# Mutations in a nanobody directed at a DUF1018 domain-containing protein

The target was a DUF1018 domain-containing protein with the sequence: MISTRQLKILQSLLVRRFNDREARLAFLSSLVCRELGSSKELTEDEAFKVLDWLGYNYSNEAYFDSHSTQHLSILAKCHELGWVHEATPRIPDLQRLGRWLLSKKCPVQKPLKEMTSKEVSKVIGALEKIIEKRYEKK

The starting nanobody, numbered sequentially along its chain, was: QVQLQESGGGLVQAGGSLRLSCAASGTTSNIIAEGWYRQAPGKEREFVATIQSDGRTGYADSVKGRFTISRDNAKNTVYLQMNSLKPEDTAVYYCAVIDYSRRLEMYWGQGTQVTVSS

Predicted complex (target, then binder):
């Protein structure tokens, strides 16, 4: 189902555009092509589709501190995962990282720059497990 | 701006059929979803059906199998075919669209009354 961070962002964007709850639910129901009683009923994939329609900049979640060795380790893991721009593959794709940070696969539901060192370590560990699974399948 | 005009409502016996139309005018090139909602007296407006710009459709459980939404792009008109009507289908039916032309906006028609007698 929708992640805590996805829900917070979505609700913030919707209150700026719609006057009341009925209007927001009508909008969401029409956009996801099914009846909704609450925005919490959105799946994670539906929430991403709605955020895409609303034009959310996922790189907002992935802005990093270039002086943090932990943040740079995350960017190196993006490289290893192939989360890079197609035209410039040496450059990490912060939209792709930001989207992953919003997903339930990420153990910490906040922007990268707002994480403590312990929280960043959990994120690094999660990314390492994804990389390990790729090597096991090969 | 998008202007919407519903038509096709009326009085019908239970088990009967009606076809609602929603004609869109104005700047219609950025409509991404169209749909029908209904409101019975003393109740909240509820979802009935939607059709996406890519052709996907969705229905409320209460109308599945009885109602069909469709679109004529040449006429900028969305239709709701309502079959096997029941007294509980009695409501004002509103057409609505989601438009992307300036910002995501939702526009509503004025409504058309459907009354199903037992």
């Amino acid at each position: 189902m929708i992640s805590t961070r996805q829900l917070k962002i979505l609700q913030s964007l919707l209150v700026r555009r719609f006057n009341d709850r009925e209007a927001r639910l009508a909008f969401l129901s029409s956009l996801v092509c099914r009846e909704l009683g609450s925005s919490k009923e959105l799946t994670e994939d539906e929430a991403f589709k709605v955020l895409d329609w609303l034009g959310y900049n996922y790189s907002n979640e992935a802005y990093f501190d270039s002086h943090s060795t932990q943040h740079l380790s995350i960017l190196a893991k993006c490289h290893e995962l192939g989360w890079v721009h197609e035209a410039t593959p040496r450059i990490p794709d912060l939209q792709r990282l930001g989207r992953w940070l919003l997903s339930k696969k990420c153990p910490v539901q906040k922007p990268l720059k707002e994480m403590t060192s312990k929280e960043v370590s959990k994120v690094i560990g999660a990314l390492e497990k994804i990389i390990e699974k790729r090597y096991e399948k090969k | 701006q998008v202007q919407l005009q519903e038509s096709g409502g009326g009085l019908v016996q239970a088990g009967g059929s009606l076809r609602l139309s929603c004609a869109a005018s104005g700047t219609t090139s950025n409509i991404i979803a169209e749909g029908w909602y209904r409101q019975a007296p003393g109740k909240e407006r509820e979802f009935v059906a939607t059709i996406q710009s890519d052709g996907r459709t969705g229905y409320a459980d209460s109308v599945k199998g009885r109602f069909t939404i469709s679109r004529d792009n040449a006429k900028n008109t969305v239709y709701l075919q309502m079959n096997s009507l029941k007294p509980e289908d009695t409501a004002v039916y509103y057409c609505a669209v989601i438009d992307y032309s300036r910002r995501l906006e939702m526009y509503w028609g004025q409504g058309t009354q459907v009354t199903v007698s037992s």

Every structure and binding outcome below was computed, and none was measured.

## A to S at position 33 and I to R at position 98

The predicted consequence of A to S at position 33 and I to R at position 98 was greatly weakened binding. Binder A33, in CDR1, had rested against target S30, while I98, in CDR3, had met target F27, S30 and L31. The mutant could not be placed reliably on the target. Burying a charge against that largely nonpolar patch was a plausible cause, although the serine may have contributed. The starting design remained the incumbent.

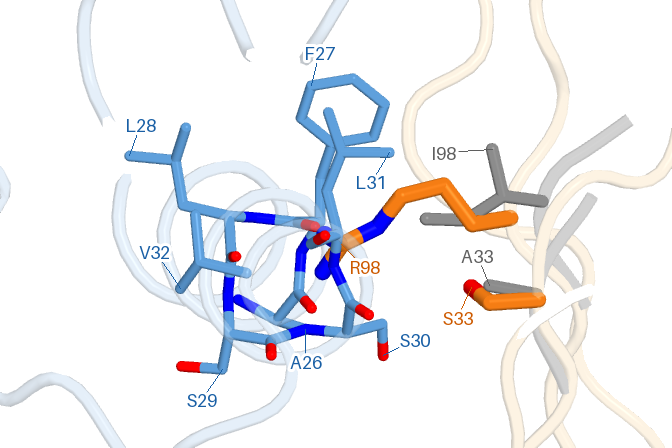
I to R at position 98 and A to S at position 33, overlaid on the earlier pose, with old side chains gray, new ones orange and target residues A26 to V32 blue. These views use one predicted model apiece and draw its polar contacts as dashes; the description keeps to bonds found in a majority of the models.

## S to F at position 29 and I to A at position 51

Our model estimated that S to F at position 29, with I to A at position 51, boosted binding. Neither position, in CDR1 and CDR2 respectively, touched the target consistently before or after. Elsewhere, binder Q52 gained a hydrogen bond to the backbone of target L31, and binder E46 no longer lay near the like-charged target E35. The benefit may therefore have come from an indirect adjustment of the loops. Neither mutation could be credited alone, and both were carried forward.

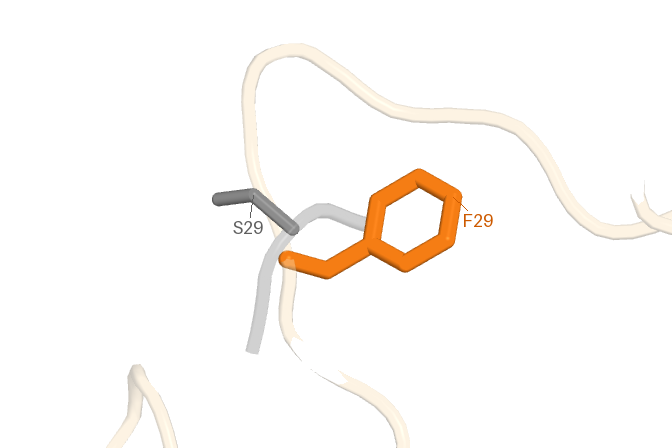
S to F at position 29, with no target residue near enough to be drawn.

## T to S at position 57

The computed outcome of T to S at position 57 was no real change in binding. Both side chains only grazed target C33 from CDR2, suggesting that the threonine methyl group contributed little. Contacts appeared between binder T50 and target S30 and between binder Y100 and target W53, without evident benefit. The incumbent was retained.

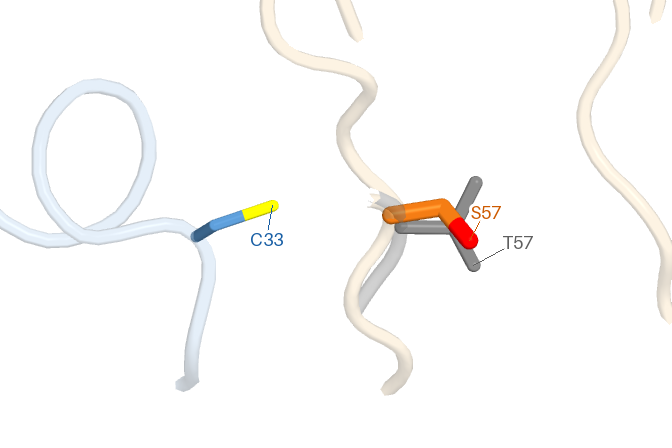
T to S at position 57, beside target C33.

## I to K at position 98 and R to K at position 103

With I to K at position 98 and R to K at position 103, the mutant was predicted to bind far less well than the incumbent. Binder I98 had lain against target F27, S30 and L31, and binder R103 had made a backbone hydrogen bond to target R17. No dependable complex emerged afterwards. Because lysine at 103 preserved both charge and backbone, the new charge at 98 seemed the likelier cause.

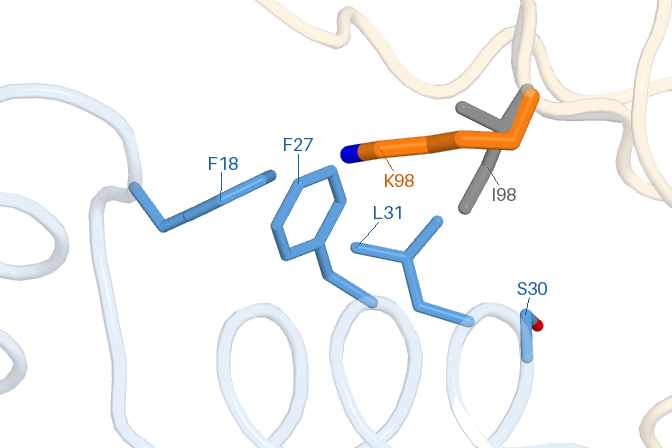
I to K at position 98, overlaid on the earlier pose near target F18, F27, S30 and L31.

## T to R at position 57 and L to R at position 104

With T to R at position 57 and L to R at position 104, the modelled binder gripped the target about as well as before. Position 57 still only brushed target C33. In CDR3, R104 kept the leucine's backbone hydrogen bond to target R17 and its contact with W53, but lost those with F27 and L54.

Binder I98, D99 and Y100 gained contacts with target W53, while binder I32 lost its own, and the hydrogen bonds from binder Q52 to target L31 and binder R103 to target R17 disappeared. These gains and losses may have cancelled. Neither mutation was kept.

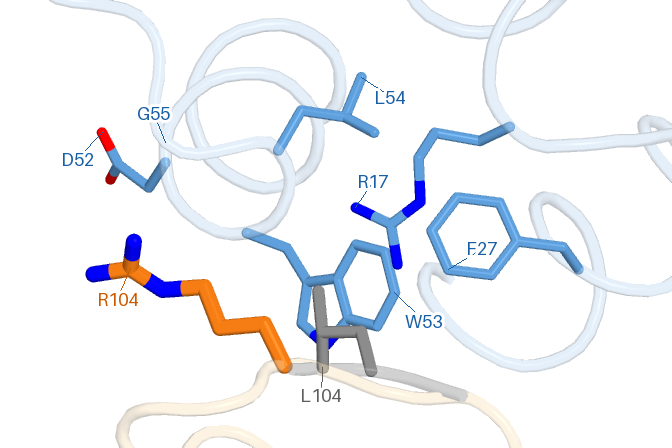
L to R at position 104, with target residues including R17, F27, W53 and L54.

## I to K at position 98

Grafting I to K at position 98 alone onto the incumbent greatly loosened its predicted grip. Where isoleucine had fitted against target F27, S30 and L31, lysine gave no credible bound arrangement. This mutation was thus sufficient for a large loss without any change at 103. A charged amine gives up favorable interactions with water when buried, and this patch probably offered little in return.

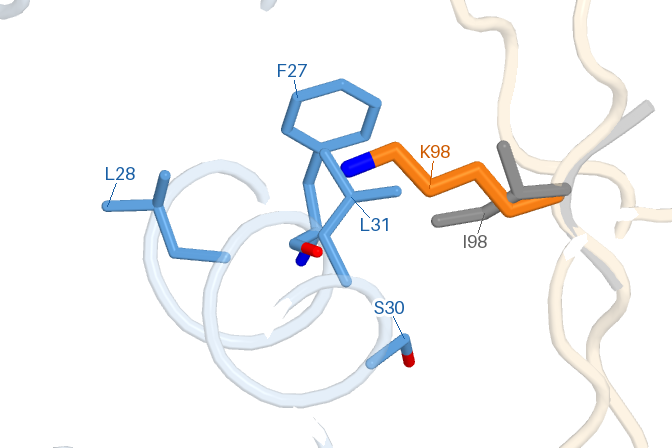
I to K at position 98, overlaid on the earlier pose near target F27, L28, S30 and L31.

## T to I at position 28

The consequence of T to I at position 28 was weakened binding in the prediction. Neither residue at this CDR1 position made lasting contact with the target, and the only difference elsewhere was an added contact between binder T50 and target S30. The contacts did not explain the loss, and the incumbent stood.

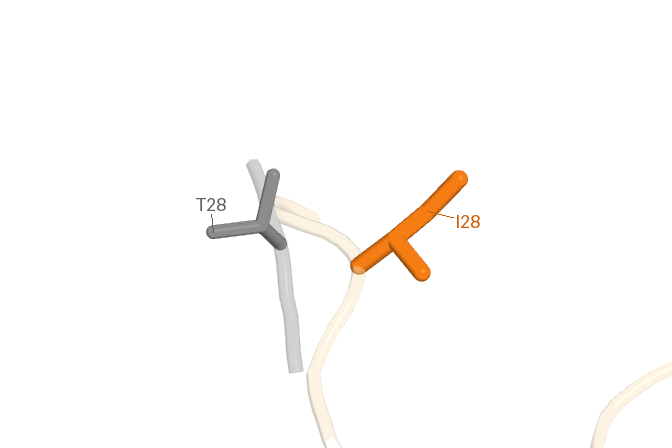
T to I at position 28, with no target residue within drawing distance.

## Q to N at position 52 and R to K at position 56

Our model estimated that Q to N at position 52 and R to K at position 56, both in CDR2, strengthened binding. Glutamine had hydrogen-bonded to the backbone of target S30 and L31; the shorter asparagine kept the L31 bond and the contact with target C33. Binder K56 settled against that cysteine, whereas arginine had only skimmed target V32 and C33.

Binder D54 also gained a salt bridge to target K49, and binder A33 and T50 gained contacts with target L31 and S30, respectively. Smaller side chains of similar chemistry may have let the loop sit closer, though their effects were not separated. This mutant became the incumbent.

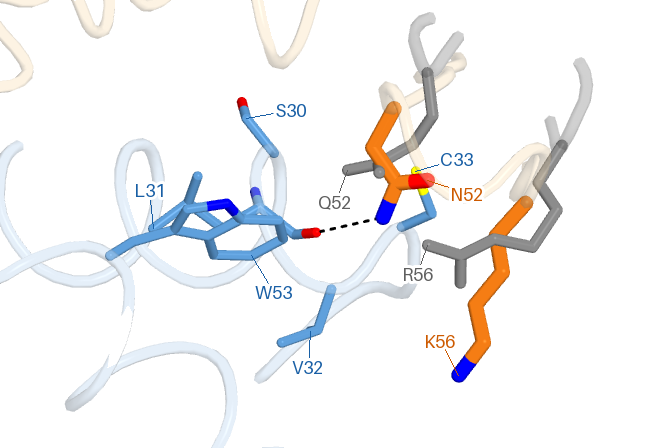
Q to N at position 52 and R to K at position 56, with target S30 to C33 and W53.

## T to W at position 57 and L to Q at position 104

The outcome of T to W at position 57 and L to Q at position 104 was a large loss of predicted binding. Binder T57 had scarcely reached target C33, whereas L104 had covered target F27, W53 and L54. The mutant had no well-defined placement. A polar amide might have suited those hydrophobic residues poorly, but arginine had been tolerated at 104 in another pairing, and the bulky tryptophan could also have been responsible. Both mutations were dropped.

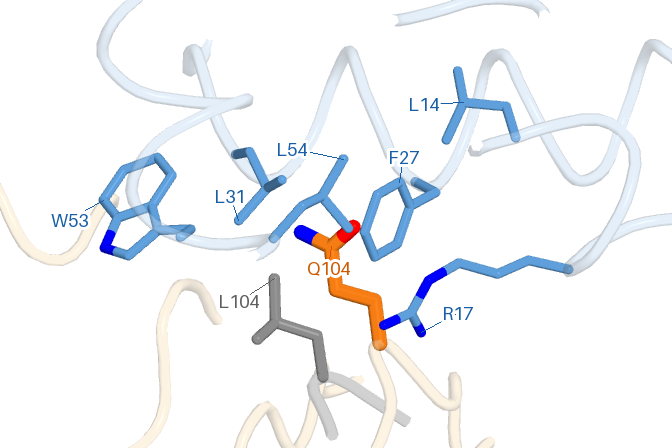
L to Q at position 104, overlaid on the earlier pose among target residues including R17, F27, W53 and L54.

## A to L at position 33 and G to A at position 58

With A to L at position 33 and G to A at position 58, the mutant fell far below the incumbent in expected binding. Binder A33 had nestled against target S30 and L31, and G58, in CDR2, had lightly touched target C33. No reliable complex was obtained. Both mutations added volume where the binder had very little, which suggested crowding without locating it.

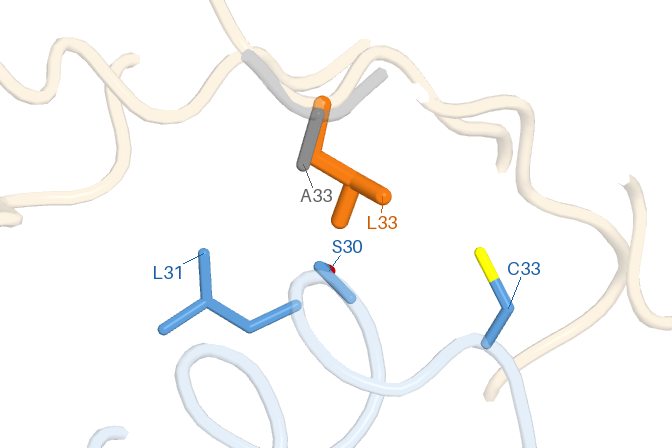
A to L at position 33, overlaid on the earlier pose beside target S30, L31 and C33.

## I to V at position 32

With I to V at position 32, the binder was predicted to grip the target better. This CDR1 isoleucine had contacted target L31 and W53, and valine retained only W53. Binder T50 also lost its contact with target C33. The contacts therefore did not account for the gain, although a shorter branched side chain may have fitted beside the tryptophan with less strain. The mutation joined the incumbent.

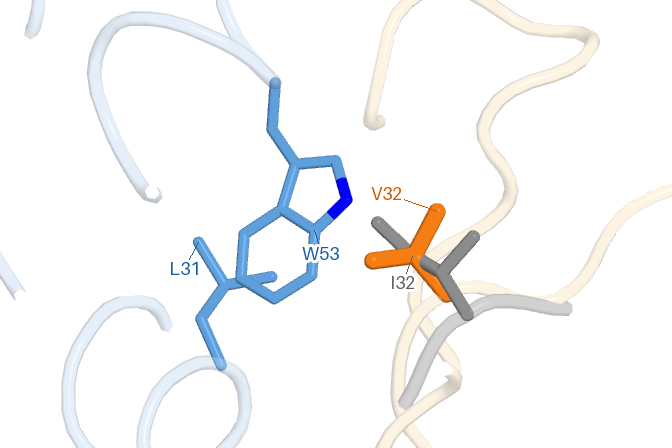
I to V at position 32, beside target L31 and W53.

## K to Y at position 56 and I to Y at position 98

Grafting K to Y at position 56 and I to Y at position 98 onto the incumbent severely loosened its modelled grip. Binder K56 had leaned on target C33, and I98 on target F27 and L31, but the mutant could not be positioned with confidence. Tyrosine is uncharged, so size or shape might also have mattered at 98, although the mutation at 56 left this uncertain. Neither was retained.

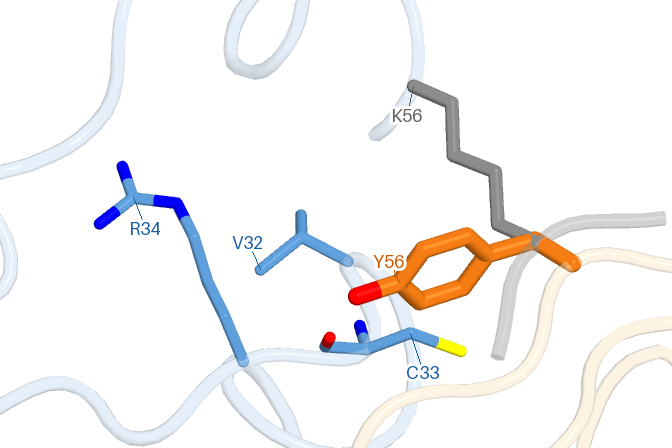
K to Y at position 56, overlaid on the earlier pose near target V32, C33 and R34.

## S to N at position 53 and L to F at position 104

The computed consequence of S to N at position 53 and L to F at position 104 was weaker binding. Binder position 53, in CDR2, stayed in marginal contact with the target's W53. Binder F104 reproduced the leucine's contacts with target F27, W53 and L54 and its backbone hydrogen bond to R17. Binder E44, however, now approached the like-charged target E22. That repulsion or a poorer fit of the rigid ring might have contributed, but the cause remained unclear. The incumbent was unchanged.

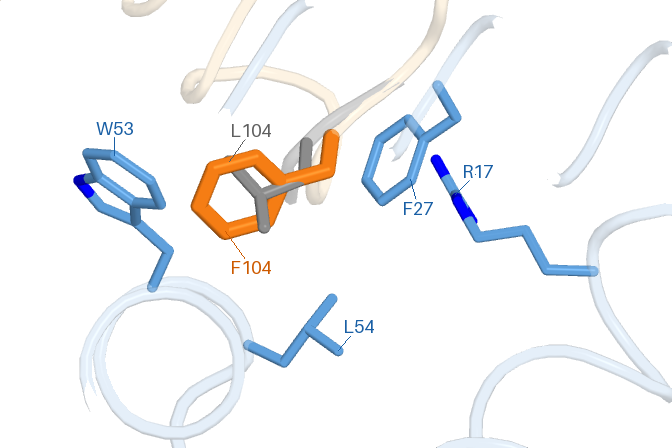
L to F at position 104, with target R17, F27, W53 and L54.

## G to A at position 58 and Y to N at position 100

Our model estimated that G to A at position 58 and Y to N at position 100 diminished binding. Alanine pressed against target C33 and R34, where glycine had hardly reached C33. In CDR3, asparagine still met target W53, but without an aromatic ring.

Binder T50 shifted from target S30 to C33, binder A33 and N52 lost their contact and hydrogen bond with target L31, and binder E44 came against target E22. The added methyl group may have displaced CDR2, although removal of the tyrosine could not be excluded as the cause. The mutant was set aside.

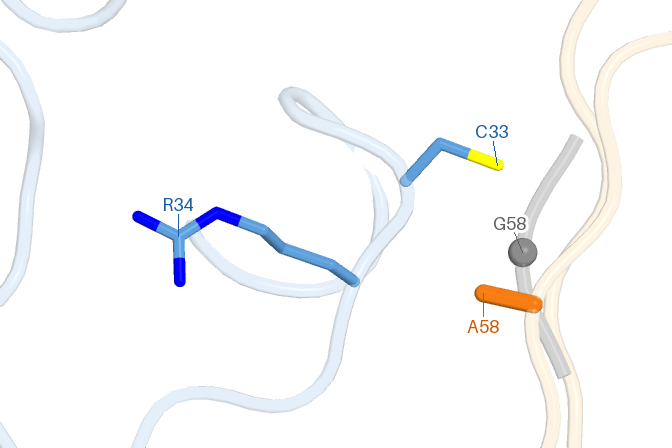
G to A at position 58, beside target C33 and R34.

## A to L at position 33

The predicted outcome of A to L at position 33 alone was a large loss of binding. Alanine had fitted against target S30 and L31, whereas leucine yielded no trustworthy complex and was not kept. This mutation could thus have accounted for the loss in the earlier pair that contained it, probably because the space accommodated little more than a methyl group.

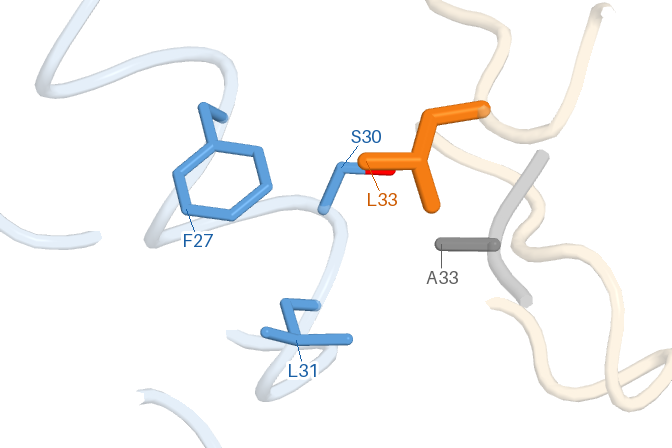
A to L at position 33, with target F27, S30 and L31.

## G to E at position 58 and Y to Q at position 100

With G to E at position 58 and Y to Q at position 100, predicted binding lay far below that of the incumbent. Binder G58 had bordered target C33 and Y100 had rested on target W53, but the mutant found no convincing placement. Added bulk and charge at 58, loss of the ring at 100, or both could have been responsible. Neither mutation was adopted.

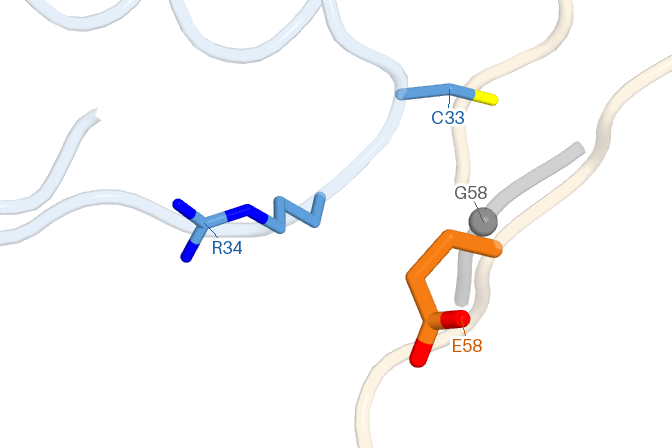
G to E at position 58, beside target C33 and R34.

## The resulting design and the target's preferences

The best design combined S to F at position 29, I to V at 32, I to A at 51, Q to N at 52 and R to K at 56. It was predicted to bind far better than the starting nanobody, with moderate confidence in the modelled interface.

Its sequence was: QVQLQESGGGLVQAGGSLRLSCAASGTTFNIVAEGWYRQAPGKEREFVATANSDGKTGYADSVKGRFTISRDNAKNTVYLQMNSLKPEDTAVYYCAVIDYSRRLEMYWGQGTQVTVSS

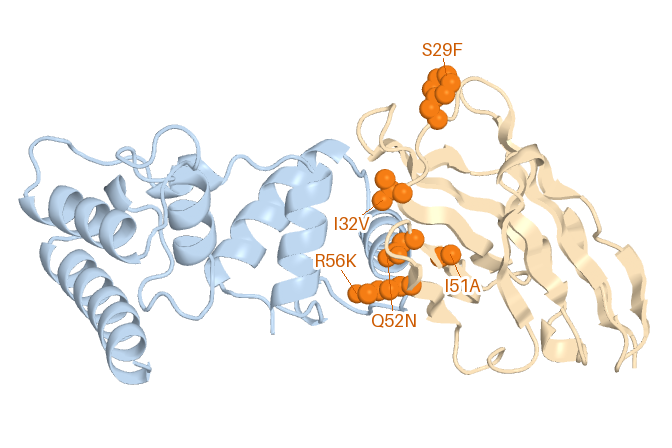
The whole final complex, with the target pale blue, the binder pale orange and side chains that differ from the start as orange spheres.

The predictions favored a binder that covered the target's helical F27, L31, W53 and L54 with mostly medium-sized hydrophobic side chains. Binder V32, I98, L104 and M106 supplied these, with Y100 against target W53 and the small A33 against S30 and L31. Compact polar residues were favored in CDR2, where N52 bonded to the target L31 backbone, D54 paired with target K49 and K56 met target C33. Binder residues 103 and 104 made backbone hydrogen bonds to target R17. Framework Y37, R45, F47 and W108 extended the interface over target residues between E22 and E35, but were never varied.

The predictions most clearly disfavored lysine at binder position 98 and leucine at 33, arguing against buried charge and added bulk at those sites, respectively. Isoleucine at 28 was also unfavorable, for unexplained reasons. Paired mutations gave weaker grounds for avoiding arginine or tyrosine at 98 and for keeping G58, Y100 and L104. Overall, the predictions favored preserving the hydrophobic center and trimming the side chains around it without changing their chemistry.